Fitting a minibinder to a VOC domain-containing protein

The surface this binder covers on its target, a VOC domain-containing protein, is made of strands and loops rich in methionine and aromatic side chains, with some serines and glutamates among them. The 71-residue minibinder lies against it with its first two helices.

Target sequence: MVQQHSVSWFEIPTTDINRAQKFYETILDIEMVPMNFPSMQMRMFPVQDPMGGGISGALTHAPEFYQPQQNGVLVYLNANPDVQLVLDRIEAAGGKIVVPKTEVSPEIGYMAVFIDSEGNRVALHSIPVGQSQP

Starting binder: SEEEIFYRALPVFKAAASYLMYAKARGDLDFDEDELLEIFREGLRAYGIDDEDIINELVEVAREFIREVRQ

Folding the sequences together gives this model.
């Protein structure tokens, strides 16, 4: 059965959850919601409209379960309206740009790749100029 | 509405479920149920669910899930 979304939930591992929270809040211009379970800390990515069917996830600190790394699954975070707005904040926030803003096609828009404050490789996507998110 | 409340609470349920799956994988299921439910309750409030009767109903759903995972 084909699903509306291939992803239901995502997690980005961290070694320093507070450093990671500051990094992502800075580059994405968001406020993250903390949920500190007994052996697993989380910082939740916000969803703009709960009824819009958006998929959320969390930064996690659970070092006995998983660690940051550059050679695993690649998550594309939504950077609408423009990946460059995020990229401009990355180095000052403690990250590293690996692939700069790159147009994939006029229909797909732009992509980029960075290393976050924790050492994860993470990607970004934004829609073409002049389009609105649904 | 009930649908709007469901979607608003969904990230909080998913976060709690992720923790429970992690705890189960580690064999670490002796956590304090009431402590966990308080974390869940605070999460619901952070996601804009303020009606205490609704919060209590959602907490009871979470309690049943916690107990199911512990079996």
């Amino acid at each position: 059965m084909v699903q509306q979304h291939s992803v239901s939930w995502f997690e980005i591992p961290t070694t320093d959850i507070n450093r990671a929270q500051k990094f992502y809040e800075t580059i994405l211009d968001i406020e993250m919601v903390p949920m500190n379970f007994p052996s697993m800390q989380m910082r939740m990515f916000p969803v703009q409209d709960p009824m819009g069917g958006g998929i959320s996830g969390a930064l996690t600190h659970a070092p006995e379960f998983y660690q940051p790394q550059q050679n695993g699954v690649l998550v594309y975070l939504n950077a609408n309206p423009d990946v460059q707005l995020v990229l401009d904040r990355i180095e000052a926030a403690g990250g590293k740009i690996v692939v700069p803003k790159t147009e994939v096609s006029p229909e797909i828009g732009y992509m980029a790749v960075f290393i976050d404050s924790e050492g994860n490789r993470v990607a970004l996507h934004s829609i073409p100029v002049g389009q609105s998110q649904p | 509405s009930e649908e709007e409340i469901f979607y608003r609470a969904l990230p909080v349920f998913k976060a709690a479920a992720s923790y429970l799956m992690y705890a189960k994988a580690r064999g670490d299921l002796d956590f304090d149920e009431d402590e966990l439910l308080e974390i869940f309750r605070e999460g619901l409030r952070a996601y804009g669910i303020d009606d205490e009767d609704i919060i209590n109903e959602l907490v009871e759903v979470a309690r049943e899930f916690i107990r199911e995972v512990r079996q």

Nothing here was measured: all structures and all effects on binding are a model's predictions. Each mutant is made from the incumbent, the best design so far, and is compared with it.

What does L36->F do in binder helix 2, where the leucine rests against target F37? Predicted affinity is about the same, and the starting design stays. The phenylalanine still meets target F37, so its extra bulk finds no new partner.

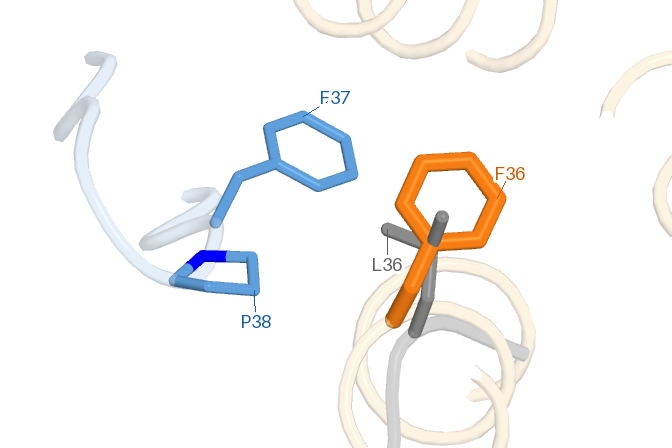
L36->F beside target F37 and P38, with the old side chain gray, the new one orange and target residues blue. Each close-up shows one of several predicted models, with close polar atoms joined by dashes; only those that persist from model to model count as bonds in the text.

How does F40->V fare, replacing a helix 2 ring that only grazes target M35? It ranks level with the incumbent and is not kept. Valine grazes the same methionine, which suggests that the ring adds little to the interface.

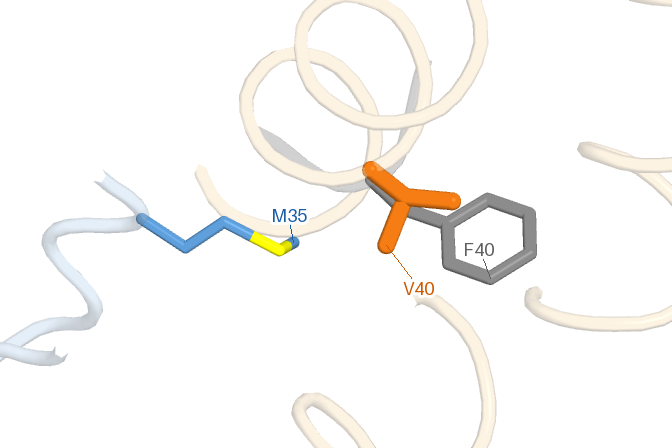
F40->V beside target M35.

What if L36->V shortens the binder leucine lying on target F37? Predicted affinity increases, and this mutant becomes the incumbent. Valine touches both target F37 and P38. Elsewhere, binder A15 trades target F37 for M42, binder I39 reaches target M35, and binder A46 reaches target V33. The shorter side chain probably lets the helices settle more snugly.

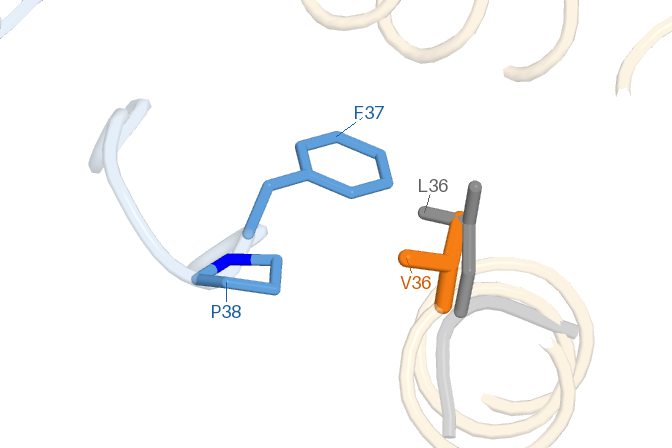
L36->V beside target F37 and P38.

In helix 1, binder S18 hydrogen-bonds to target E11, and binder Y22 covers target S39, M40, A62 and F65. What follows from S18->A + Y22->V? Predicted affinity holds about steady, so the incumbent stands. Alanine gives up the bond and touches target W9, while valine retains target M40 and F65. Neither the bond nor the ring seems essential, though the edits could offset each other.

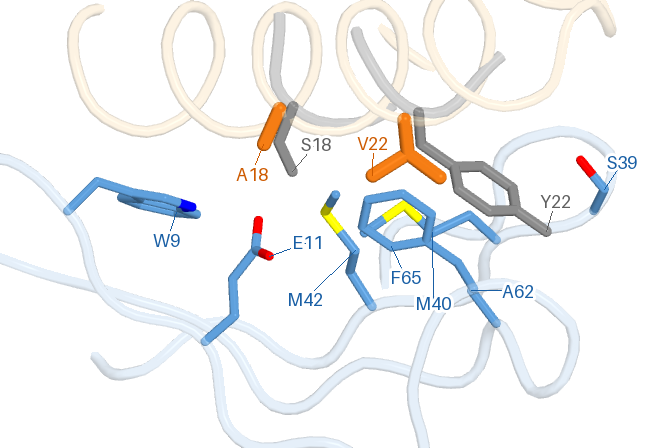
S18->A + Y22->V among target W9, E11, M40 and F65.

Binder A15, in helix 1, sits against target W9, M35, M42 and M44. What is the effect of A15->I? It is a predicted loss. Isoleucine keeps those partners and adds target A58, but binder A16 leaves target F37, and binder Y7 and R8 leave target P50. The larger side chain appears to displace the helix.

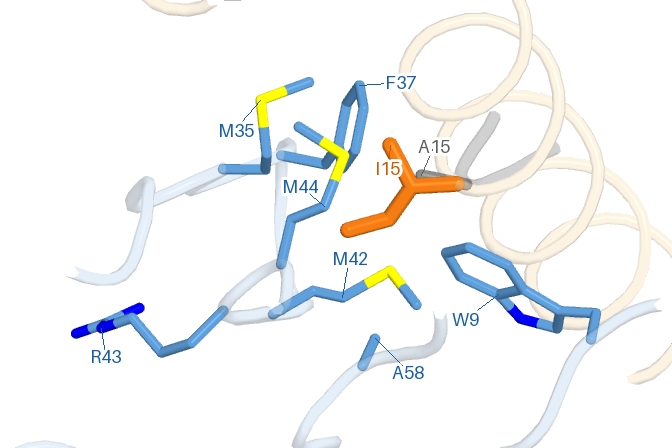
A15->I among target W9, M35, M42, M44 and A58.

Binder K14 lies on target W9 and hydrogen-bonds to the side chain and backbone of target S8, while binder V36 touches target F37 and P38. Where does K14->L + V36->I rank? It ranks lower. Both new residues keep their nonpolar partners, but leucine cannot bond to target S8. Those missing bonds are a plausible cause, as is the restored bulk at binder position 36, and this pair cannot separate them.

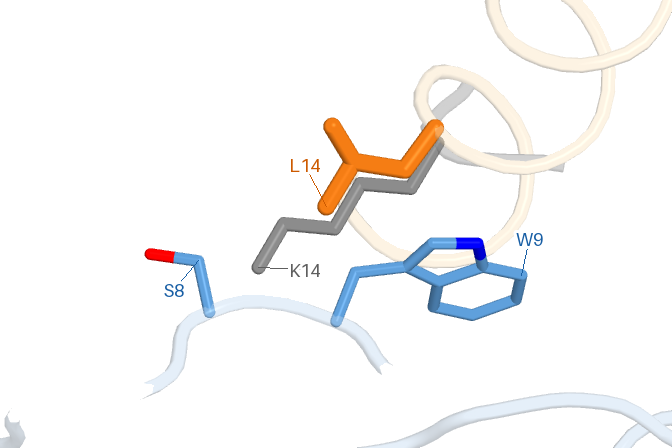
K14->L beside target S8 and W9.

What comes of E3->V + E4->P, replacing the glutamates that touch target M51 at the start of helix 1? Predicted affinity decreases. Valine stays on target M51, proline has no lasting contact, and binder Y7 loses target P50. Proline may reshape the end of the helix, though losing the charges could matter too.

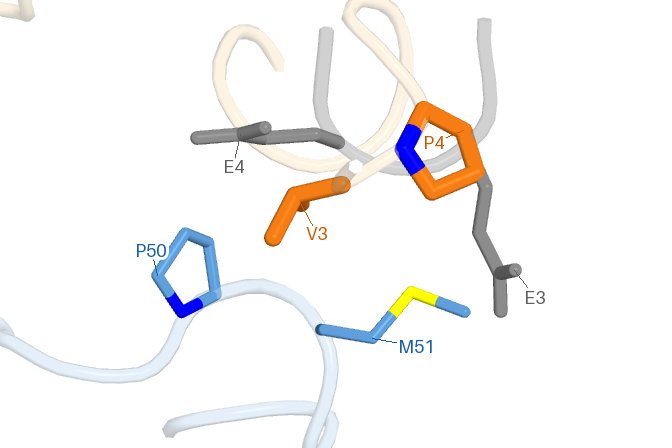
E3->V + E4->P near target P50 and M51, with the old binder laid onto the new pose.

Along helix 1, binder V12 touches target M35, and binder Y19 lies across target F37, P38 and M40. How does V12->R + Y19->M compare? Predicted affinity is far lower. The binder can no longer be placed reliably, so there are no new contacts to read. A charge driven into a nonpolar patch is a reasonable suspect, but so is the missing aromatic ring.

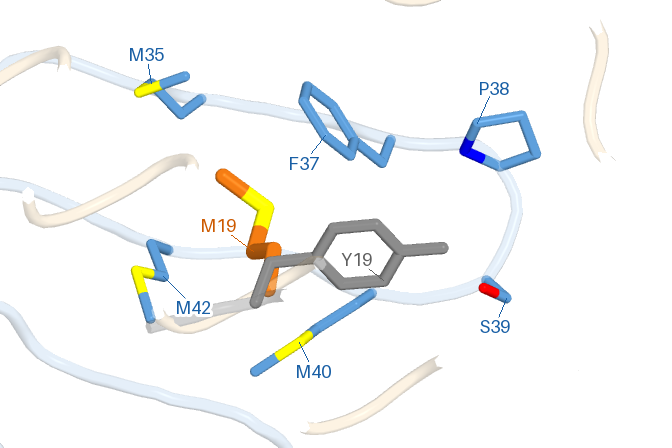
Y19->M with target F37, P38 and M40.

What does S18->Q do to the binder, whose serine bonds to target E11? The mutant ranks lower. Glutamine lies against target E11, M40 and M42 without the hydrogen bond. Alanine also lacked that bond in a pair that ranked level, so the likelier cost is an unpaired polar amide lodged among methionines.

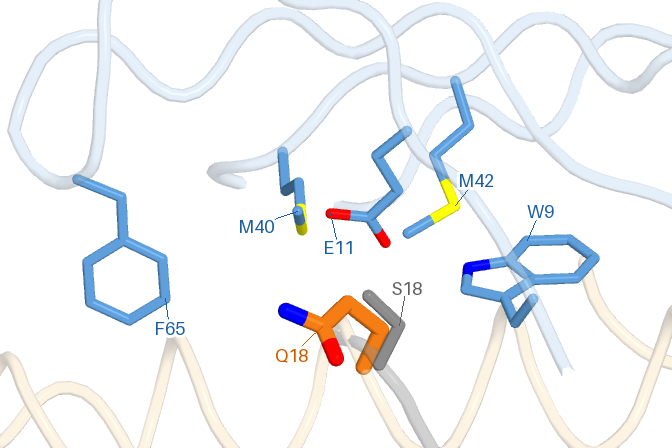
S18->Q near target E11, M40 and M42.

And Y19->H, which changes the binder ring covering target F37, P38 and M40? The result is a predicted loss. Histidine keeps target F37 and P38 and hydrogen-bonds to the backbone of target S39, but lets go of target M40. The new bond apparently does not repay the loss of tyrosine's broader nonpolar face.

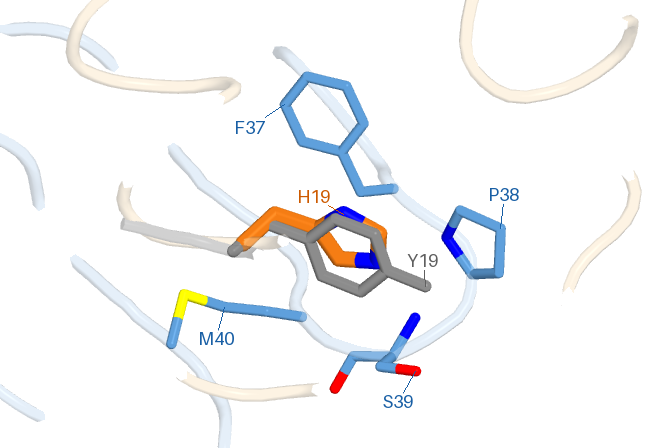
Y19->H beside target F37, P38, S39 and M40.

How does the binder take Y22->N, a small polar residue for the ring over target S39, M40, A62 and F65? Predicted affinity is essentially unchanged, and the edit is not kept. Asparagine still touches target M40 and F65, as valine did, suggesting that tyrosine's wider reach is dispensable.

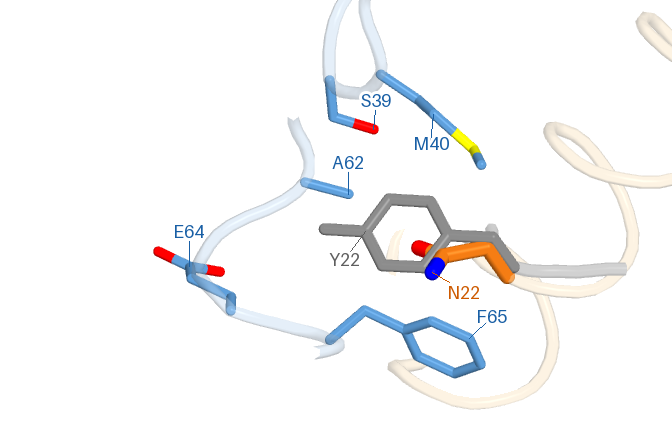
Y22->N near target S39, M40, A62 and F65.

What happens when V12->F enlarges the binder residue on target M35? Predicted affinity is lower. The ring spreads over target V33, M35 and M44, but binder A15, A16 and A46 lose target M44, F37 and V33, respectively. Despite some new contacts elsewhere, the ring seems to prop these small residues away from the surface.

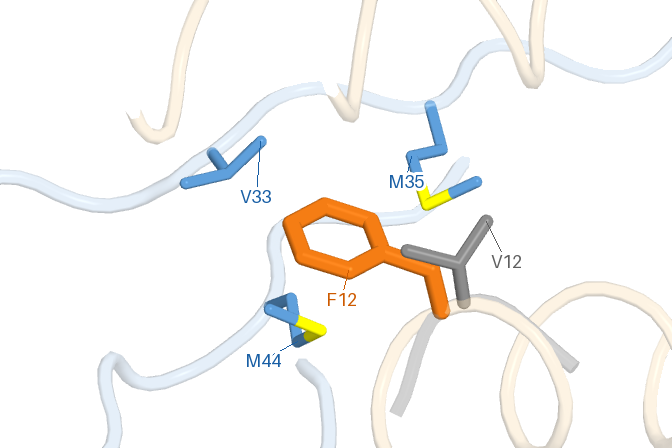
V12->F against target V33, M35 and M44.

Binder S18 bonds to target E11, and binder I39, in helix 2, touches target M35, N36 and F37. What does S18->R + I39->V bring? There is no clear predicted gain or loss, and the incumbent remains. Arginine forms a salt bridge with target E11 and lies along target M40, M42 and F65, while valine keeps isoleucine's partners. Binder A15 loses target W9, however, and binder Y19 loses target M40, which may cancel any benefit.

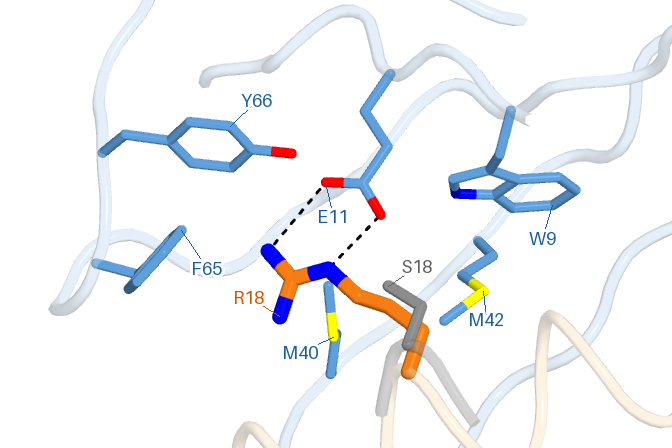
S18->R among target E11, M40, M42 and F65.

Binder F31, in a loop, just brushes target P38, as binder G43, in helix 2, does target M35. How does F31->N + G43->Y turn out? It is a large predicted loss. Asparagine makes no stable contact. Tyrosine meets target P34 and M35 and bonds to the backbone of target N36, yet binder V36 comes off target F37 and P38, and binder A15 off target M35. Tyrosine may wedge helix 2 away, or removing phenylalanine may loosen the binder's own fold.

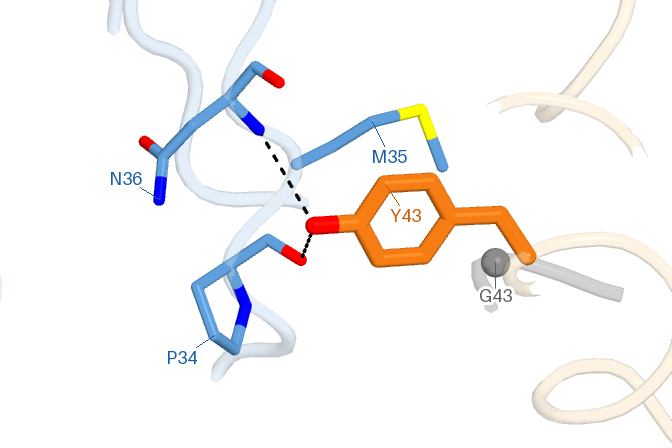
G43->Y beside target P34, M35 and N36.

What about Y22->M + I39->V, replacing the binder tyrosine on target S39, M40, A62 and F65 and the isoleucine on target M35, N36 and F37? Predicted affinity is higher, and both edits join the incumbent. Methionine keeps all but target A62, and valine keeps the same partners. Binder R26 now touches target F65, and binder E35 target P38. A flexible nonpolar chain may fit these loops more comfortably than a rigid ring, but neither edit is tested alone, so the credit belongs to the pair.

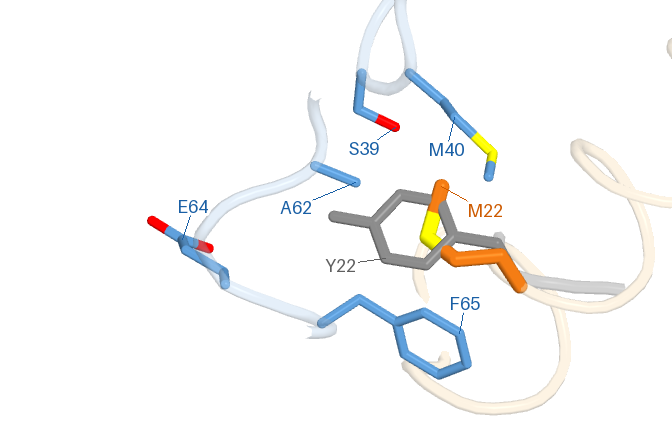
Y22->M near target S39, M40, A62 and F65.

Binder D28, in a loop, has no regular target partner, while binder A46, in helix 2, touches target V33. Where does D28->E + A46->G land? It ranks about the same and is not adopted. Glutamate only skims target S39, and glycine target V33, while binder Y47 gains a hydrogen bond to the backbone of target F45. These shifts may be minor or may balance out.

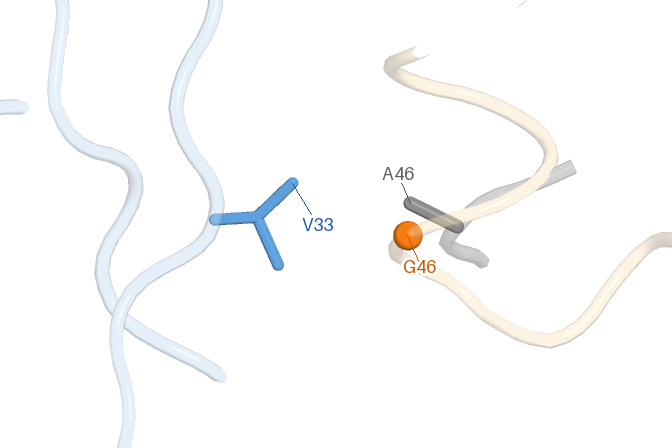
A46->G beside target V33.

The best design overall carries Y22->M + L36->V + I39->V. It ranks far higher than the start, and its interface is predicted with confidence.

Final binder: SEEEIFYRALPVFKAAASYLMMAKARGDLDFDEDEVLEVFREGLRAYGIDDEDIINELVEVAREFIREVRQ

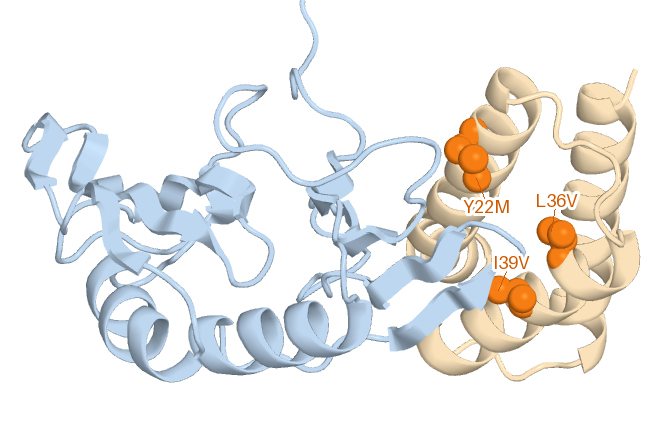
The final complex, with the target pale blue, the binder pale orange and side chains that differ from the start as orange spheres.

The predictions favor a binder that lies close against the target's methionines and aromatic rings. Helix 1 carries much of the interface, with small nonpolar residues at V12 and A15 and a broad aromatic ring at Y19. In helix 2, compact valines at binder positions 36 and 39 suit the target's stretch from M35 to P38. Binder position 22 tolerates several side chains, with methionine favored alongside V39. The modelled polar links run from binder K14, S18 and R26 to target S8, E11 and E64, respectively, though the serine appears replaceable and the arginine is untested.

The predictions disfavor bulk at binder positions 12 and 15, glutamine at 18 and histidine at 19. Less certainly, because the evidence comes from paired edits, they warn against arginine at 12, a large residue at 43, proline at 4 and removing binder K14 or F31. On this surface, a side chain that adds contacts of its own seems to help little if it costs its neighbors theirs.